Interviewer: The target is a DUF6894 domain-containing protein from Sphingomonas, possibly a single domain of it: MPRWYFHLYQAGDLLLDPEGVEIADLAEVRTRAVAWARDIIAADARNGALYLDTRLCVADDRGATVLDIAFADAIAVVPGRDTVA

The starting binder is a nanobody, numbered sequentially along its chain: QVQLVESGGGLVQAGGSLRLSCAASRRISSAYIMAWFRQAPGKEREFVAKINWLDDSTTYGDSVKGRFTISRDKGKNTVYLQMDSLKPEDTAVYYCAARVAFGGSSSDSSFNYWGQGTQVTVSS

In silico complex, binder last:
């Protein structure tokens, strides 16, 4: 099974994934990457912060980036009815 | 570039207690797992405890289960290690460490941010 590495860039920190995860294909990799980003966003929101400039970069076992997901793109921010300029 | 600073080490008699603190230089997001490791002279670094910032789940090394408690103060960017029923074999330099929350390894090679350590000495 291919192995994929979920590296994260946040606030000037690079959080390398030295272990990786065996996942059968890239479609499942994307599904799990988005779910993980949303889990982090939800927990951060519970603690009163959003770090939407965070990026999740998934690499294959040759080190090539195969996905690059901004946290801002993992969710939709839906404004209230009192939309401001 | 997060910096981790340990404090609270010292000399204590066997059976006593100490509380270690690890302060992060900035707010720690739910993208992190925080942990304590220790290293006694002439020994390899040993996993002590970790806390997943996402869900507050905790894991302990077998030698400290039931005696040590890891916790956090979200508002102060601080992780604590409460050490009770201390034994001479708990004598070591204690390190605070951080890794990405994805994956779950307690191996020291999985942690890429480290403090400088604080000495704990337990006298018999």
């Amino acid at each position: 099974m291919p192995r994929w590495y979920f590296h994260l860039y946040q606030a000037g920190d690079l959080l390398l994934d030295p272990e990786g995860v065996e996942i059968a294909d890239l479609a499942e990799v994307r599904t799990r990457a988005v779910a993980w980003a949303r889990d982090i966003i939800a927990a951060d929101a519970r603690n009163g912060a959003l770090y939407l400039d965070t990026r999740l970069c998934v690499a294959d076992d040759r080190g090539a980036t195969v996905l690059d997901i901004a946290f801002a793109d993992a969710i939709a921010v839906v404004p209230g009815r009192d939309t401001v300029a | 570039q997060v910096q981790l600073v340990e404090s609270g080490g010292g000399l204590v008699q066997a059976g006593g207690s100490l509380r270690l603190s690890c302060a992060a230089s900035r707010r720690i997001s739910s993208a992190y797992i925080m942990a304590w490791f220790r290293q006694a002279p002439g020994k390899e670094r040993e996993f002590v405890a970790k806390i997943n910032w996402l869900d507050d789940s905790t894991t302990y090394g077998d030698s400290v289960k039931g005696r040590f408690t890891i916790s956090r103060d979200k508002g102060k960017n601080t992780v604590y290690l409460q050490m009770d029923s201390l034994k001479p074999e708990d004598t070591a330099v204690y390190y605070c460490a951080a890794r990405v929350a994805f994956g779950g390894s307690s191996s020291d090679s999985s942690f890429n941010y480290w403090g400088q350590g604080t000495q704990v000495t337990v006298s018999s």

Designer: All the structures and outcomes here are computed predictions, and none has been tested by experiment.

Interviewer: The first step is Y32K, in the binder's CDR1. What does the tyrosine do, and how does lysine compare?

Designer: Y32 hydrogen-bonds to the target's D13 and rests against L15. The lysine variant is predicted to bind far more weakly, and it has no reliable placement on the target. Lysine might seem a natural partner for D13, but a charged group probably sits badly beside the hydrophobic L15.

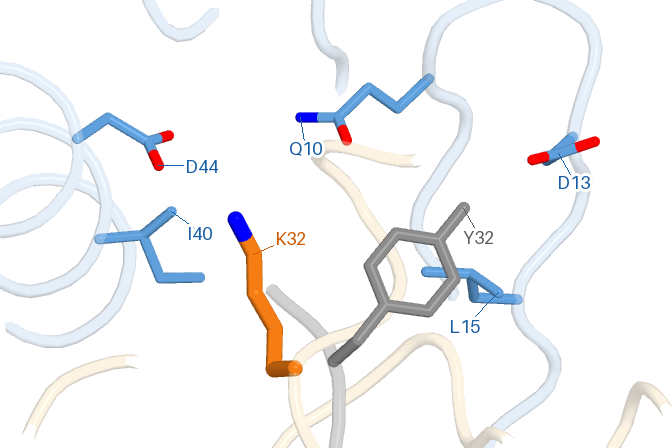
Y32K laid onto the earlier design's pose near target Q10, D13 and L15, with the old side chain gray, the new one orange and target residues blue. These views use one predicted model apiece and draw its polar contacts as dashes; the discussion ignores those that don't recur across predictions.

Interviewer: What about F102M, in CDR3?

Designer: F102 lies against the target's F6, V21 and W36. Predicted binding is about the same with methionine, which reaches the same residues, while the binder's N112 gains a hydrogen bond to the backbone of target L16. This hydrophobic patch apparently doesn't require a ring. The starting design remains the incumbent, the best so far.

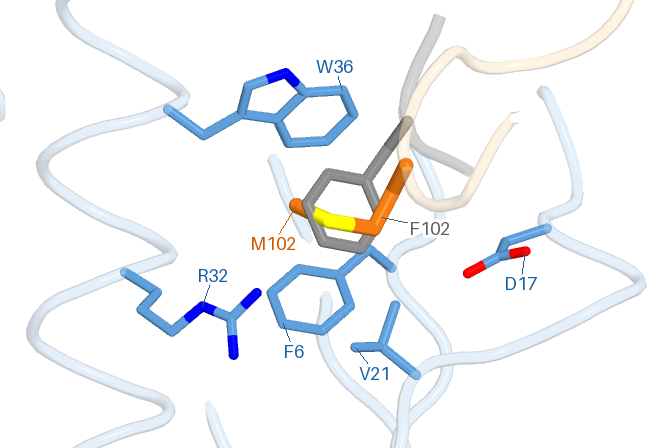
F102M with target F6, V21 and W36.

Interviewer: Back in CDR1, what happens with S30D?

Designer: S30 touches the target's A43 and hydrogen-bonds to D44 through both its side chain and its backbone. Aspartate is predicted to destabilize the complex, and the binding arrangement becomes uncertain. Repulsion from D44 is plausible, though the larger side chain could also be responsible.

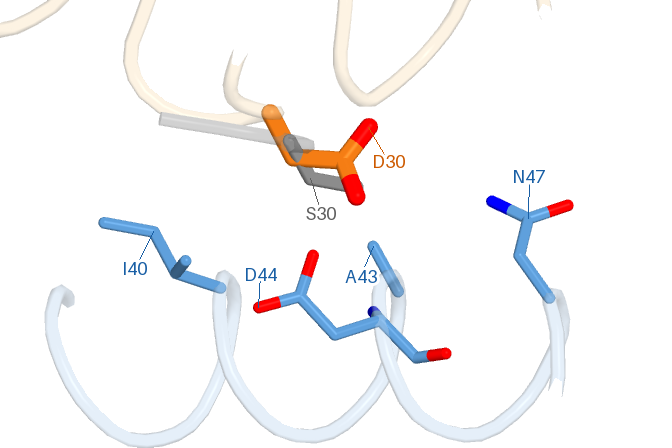
S30D with target I40, A43, D44 and N47.

Interviewer: S109A removes a hydroxyl from CDR3. Does that matter?

Designer: S109 only grazes the target's P18, and the predicted effect is neutral. Alanine makes no lasting contact, so this position seems to lie at the margin of the interface.

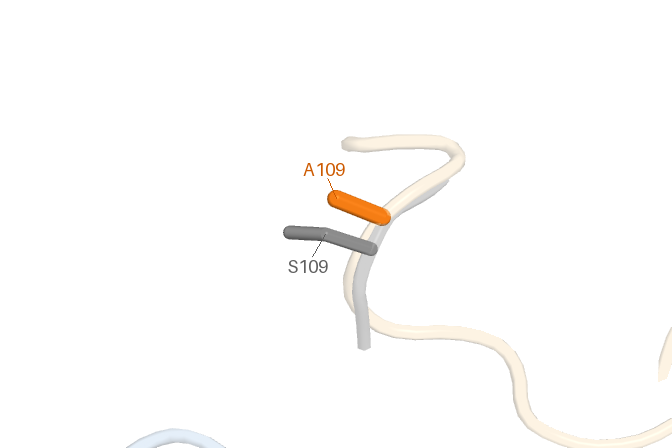
S109A, with no target residue close enough to be drawn.

Interviewer: And its neighbor, with S110T?

Designer: S110 brushes the target's P18 and E19. Threonine leaves predicted binding essentially unchanged. It settles against E19, while the binder's Y32 loses its hydrogen bond to target D13. These shifts may offset each other, or neither may matter much. The incumbent stays.

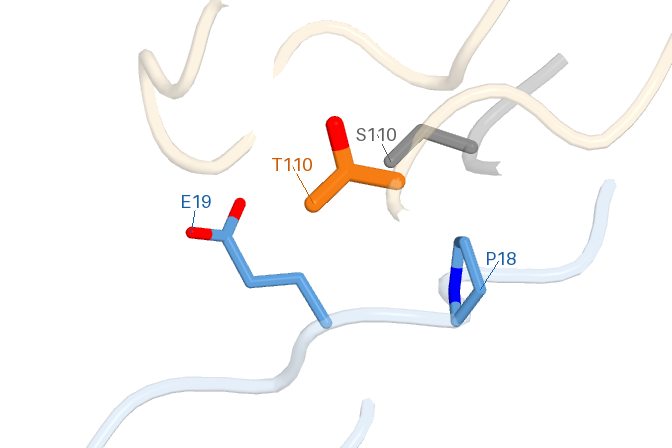
S110T with target P18 and E19.

Interviewer: What does S30L do?

Designer: It replaces the serine that touches target A43 and hydrogen-bonds to D44 with a branched hydrophobic residue. This variant is predicted to bind more weakly, with no well-defined docking position. Leucine is uncharged, so charge cannot be the only difficulty here. Space against the target's helix may be tight.

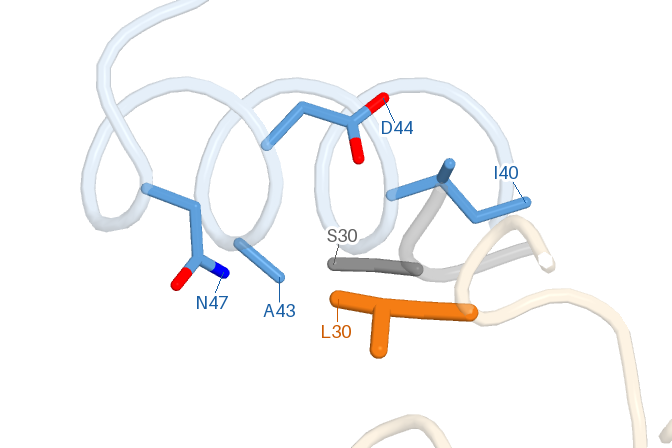
S30L with target I40, A43, D44 and N47.

Interviewer: How does R26H, also in CDR1, fare?

Designer: R26 forms a salt bridge with the target's D13 and leans on A11. With histidine, the complex is predicted to be about as stable. H26 lies against D13 without the salt bridge. Elsewhere, the binder's N112 meets target P18 and its Y113 hydrogen-bonds to the L16 backbone. In exchange, the binder's Y32 and Y113 lose interactions with D13, and its S105 loses a backbone hydrogen bond to target E19. The salt bridge appears replaceable, at least with this rearrangement.

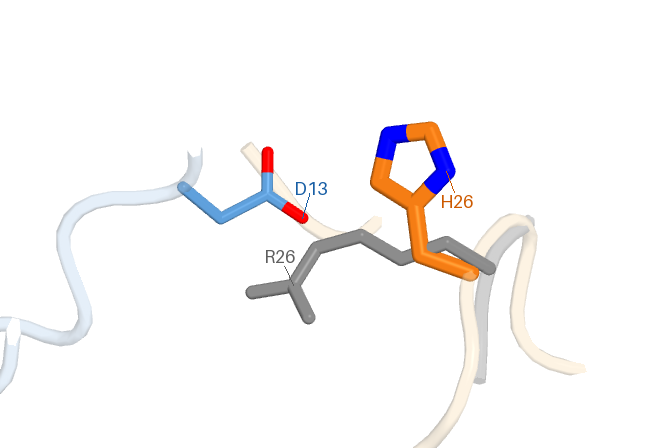
R26H with target D13, the old binder laid onto the new pose.

Interviewer: What about adding a hydroxyl with F102Y?

Designer: The incumbent's phenylalanine covers target F6, V21 and W36, and tyrosine makes no appreciable difference to predicted binding. It covers the same patch, and its hydroxyl finds no new partner. Together with methionine, this suggests that a large, mostly hydrophobic side chain is enough.

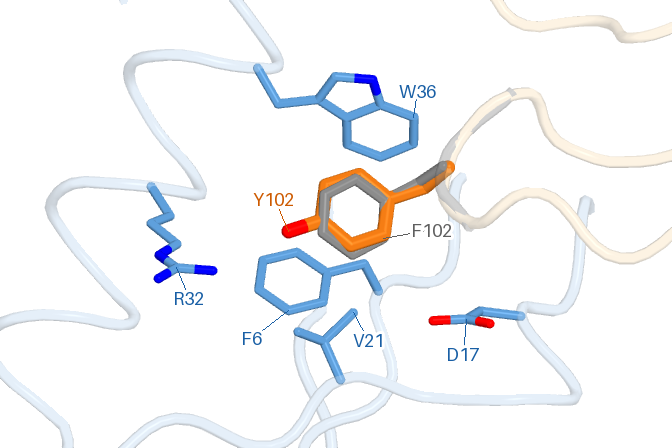
F102Y with target F6, V21 and W36.

Interviewer: G104Y puts a large ring where CDR3 has no side chain. What follows?

Designer: G104 makes only glancing contact with the target's E19. The predicted effect is negligible. Tyrosine also just skims E19, so the ring probably points away from the target, where it neither clashes nor contributes. The starting design is still the incumbent.

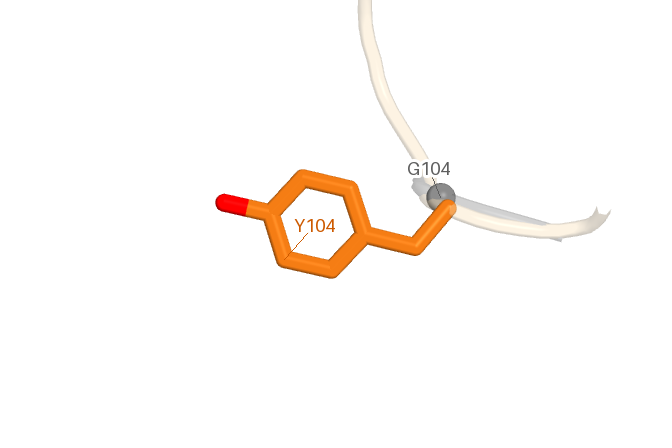
G104Y, with no target residue close enough to be drawn.

Interviewer: How does a flexible side chain do at position 30, with S30M?

Designer: Again the change removes the serine beside target A43 and its side-chain hydrogen bond to D44. The predicted effect is negative, and the binder's placement is unresolved. Aspartate, leucine and methionine are all larger than serine and all lack its hydroxyl, so either crowding or the lost bond could explain the three results.

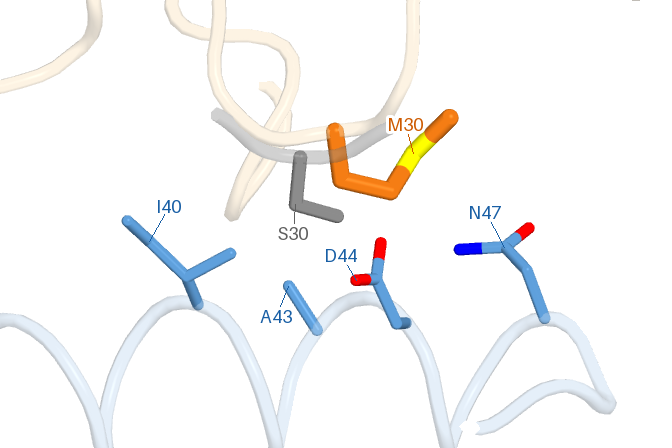
S30M with target I40, A43, D44 and N47.

Interviewer: What happens with Y32I?

Designer: This gives up the tyrosine that bonds to target D13 and touches L15. Predicted binding holds roughly level, although isoleucine keeps no consistent contact with the target. The binder's R26, S29 and V100 gain interactions with target D13, Q10 and L16, respectively. Its V2 and Y113 slip off D13, and its S105 loses the backbone bond to target E19. Tyrosine thus looks dispensable, which suggests that lysine's problem is what it introduces, probably its charge. The change is not kept.

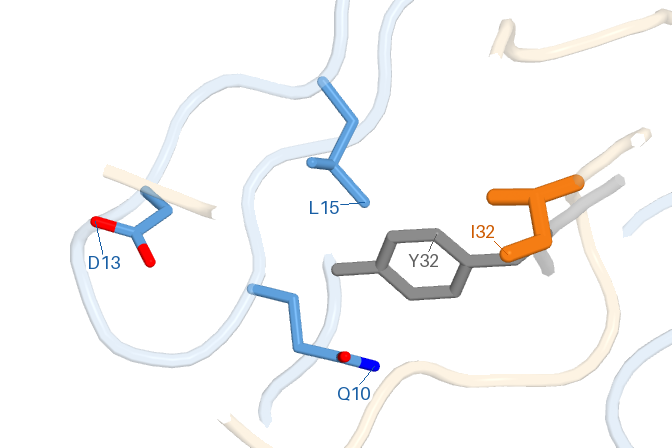
Y32I with target Q10, D13 and L15.

Interviewer: And A31V, one residue earlier in the loop?

Designer: A31 sits against the target's I40. Valine is predicted to weaken binding, leaving no trustworthy structure of the complex. A more hydrophobic residue might be expected to suit isoleucine, but there may be no room for the branch among target L8, Q10, L15 and I40.

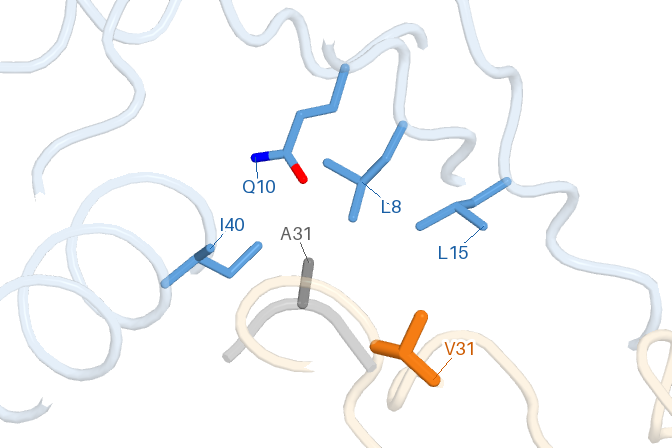
A31V with target L8, Q10, L15 and I40.

Interviewer: What does R99N do in CDR3?

Designer: R99 makes a salt bridge with the target's E19. Asparagine is predicted to bind about equally well. It has only faint contact with target L16 and P18, while the binder's S110 comes against P18 and its S105 loses the backbone bond to E19. The salt bridge may be worth little, as is common when water can reach both charges. The incumbent is unchanged.

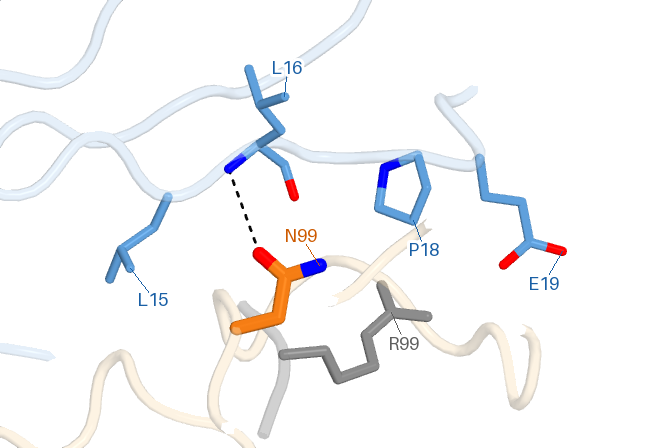
R99N with target L15, L16, P18 and E19.

Interviewer: What about S30A?

Designer: Serine, as before, touches target A43 and bonds to D44 by side chain and backbone. Alanine is predicted to bind more tightly, and this design becomes the incumbent. A30 keeps the backbone hydrogen bond to D44 and nestles against target I40, while the binder's N112 gains a bond to the backbone of target L16. Since the hydroxyl can go, size is the likelier explanation for the earlier results. A methyl group seems to fit the helix without disturbing the backbone bond.

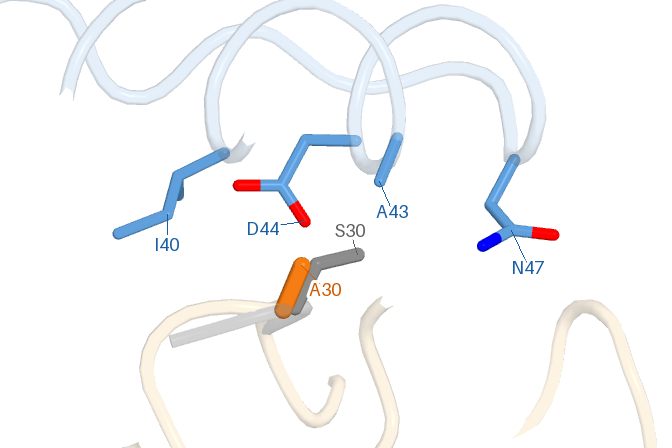
S30A with target I40, A43, D44 and N47.

Interviewer: On that background, what does R26E do?

Designer: It reverses the charge of the arginine that touches target A11 and pairs with D13. The change is predicted to destabilize the complex severely, and no dependable binding arrangement emerges. Histidine is tolerated without a salt bridge, so the likely cause is repulsion between glutamate and D13. Removing an attraction and introducing a repulsion can have very different costs.

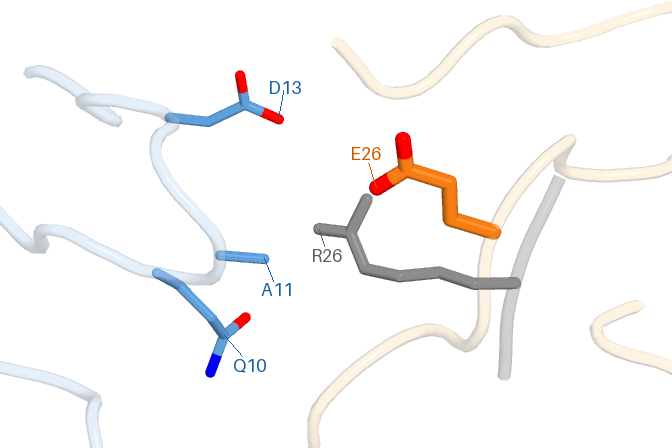
R26E with target Q10, A11 and D13.

Interviewer: How does V100F, in CDR3, compare with the incumbent?

Designer: V100 is surrounded by the target's L8, L15, D17 and W36. The predicted effect of phenylalanine is negative. It touches only L8 and L15, and the binder also loses the salt bridge from R99 to target E19 and the bond from N112 to the target's L16 backbone. The ring is probably too large for the site and shifts the loop.

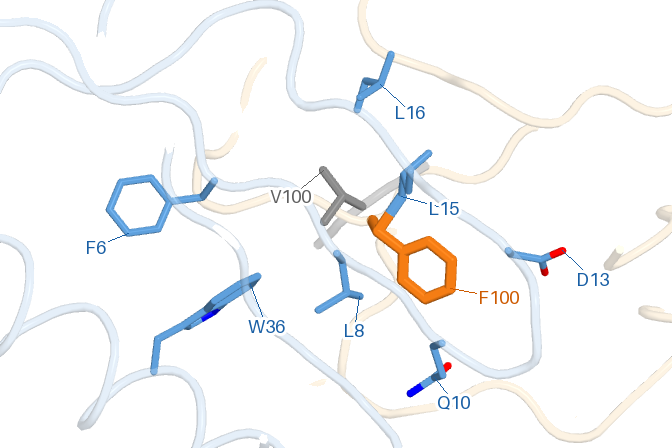
V100F with target F6, L8, L15 and W36.

Interviewer: And V100N at the same position?

Designer: Here a polar residue of similar size replaces the valine among target L8, L15, D17 and W36. It is predicted to stabilize the complex, so it joins S30A in the incumbent. N100 stays against L15 and hydrogen-bonds to the backbones of target F6 and L15, though the binder's N112 loses its bond to L16. The site looks hydrophobic from its side chains, but it also offers backbone groups. A compact amide can apparently satisfy them, which neither valine's side chain nor phenylalanine's can do.

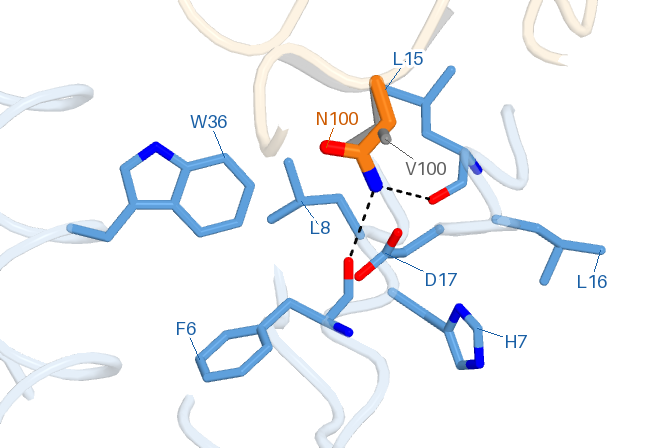
V100N with target F6, L8, L15, D17 and W36.

Interviewer: What about N112D, toward the end of CDR3?

Designer: In the incumbent, N112 is only loosely in touch with target L14, L15 and L16. With aspartate the binder is predicted to bind more tightly, and the change is carried forward. D112 hydrogen-bonds to the L16 backbone, an interaction that comes and goes with asparagine. A carboxylate is a strong acceptor for a backbone NH, which may make the bond steadier, even with acidic residues nearby on the target.

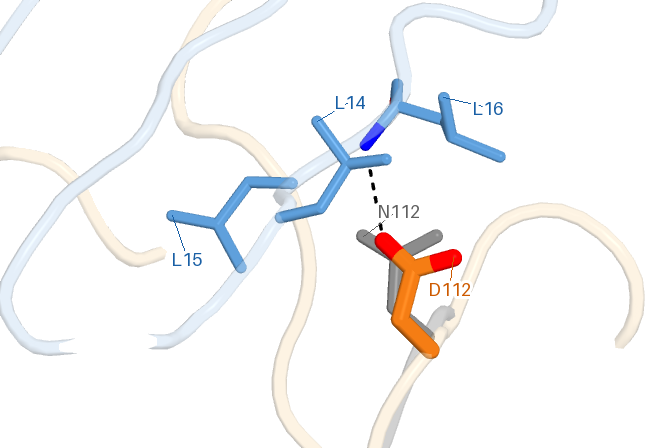
N112D with target L14, L15 and L16.

Interviewer: What does G103V do to that loop?

Designer: G103 makes only light contact with the target's E19. Valine is predicted to bind more weakly, so the incumbent stands. V103 presses against target D17 and E19, but E19 loses its salt bridge with the binder's R99, its backbone bond from G104 and its contact with the side of S105. The loop may need glycine's small size or flexibility to sit properly around E19.

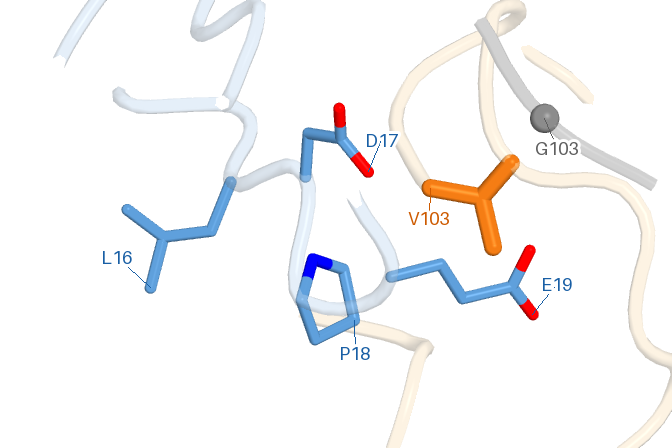
G103V with target D17, P18 and E19.

Interviewer: Which design is best overall?

Designer: The one carrying S30A, V100N and N112D. It is predicted to bind far more tightly than the starting design, with moderate confidence in the modelled interface. Its sequence is: QVQLVESGGGLVQAGGSLRLSCAASRRISAAYIMAWFRQAPGKEREFVAKINWLDDSTTYGDSVKGRFTISRDKGKNTVYLQMDSLKPEDTAVYYCAARNAFGGSSSDSSFDYWGQGTQVTVSS

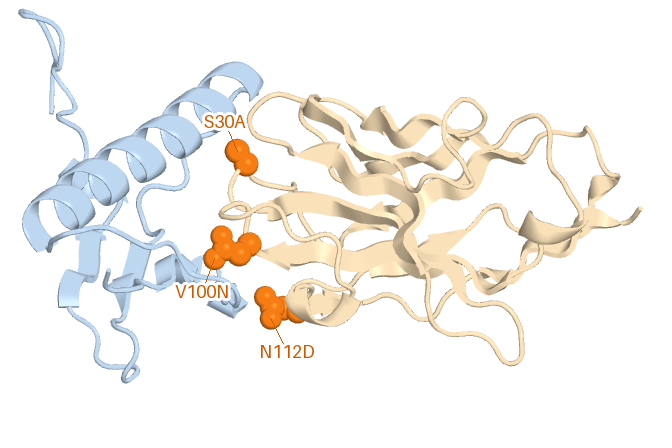
The whole final complex, with the target pale blue, the binder pale orange and the side chains that differ from the start as orange spheres.

Interviewer: What does this target want from a binder?

Designer: The predictions favor close fit and hydrogen bonds involving the backbone. CDR1 meets the target's helix around I40 and D44, where binder positions 30 and 31 do best with alanine. The binder's R27, S29 and L54 also contact this region, though their importance is untested.

In CDR3, the predictions favor asparagine at 100, bonding to the backbones of target F6 and L15, and aspartate at 112, bonding to that of L16. Position 102 covers target F6, V21 and W36, and phenylalanine, tyrosine and methionine all serve. The binder's V2, R26, Y32 and Y113 gather around target D13, although histidine at 26 or isoleucine at 32 is tolerated. Positions 99, 104, 109 and 110 are indifferent to the changes tried.

The predictions argue against larger side chains at binder positions 30 and 31, a bulky ring at 100, valine in place of G103, lysine at 32, and a negative charge at 26 beside the target's D13.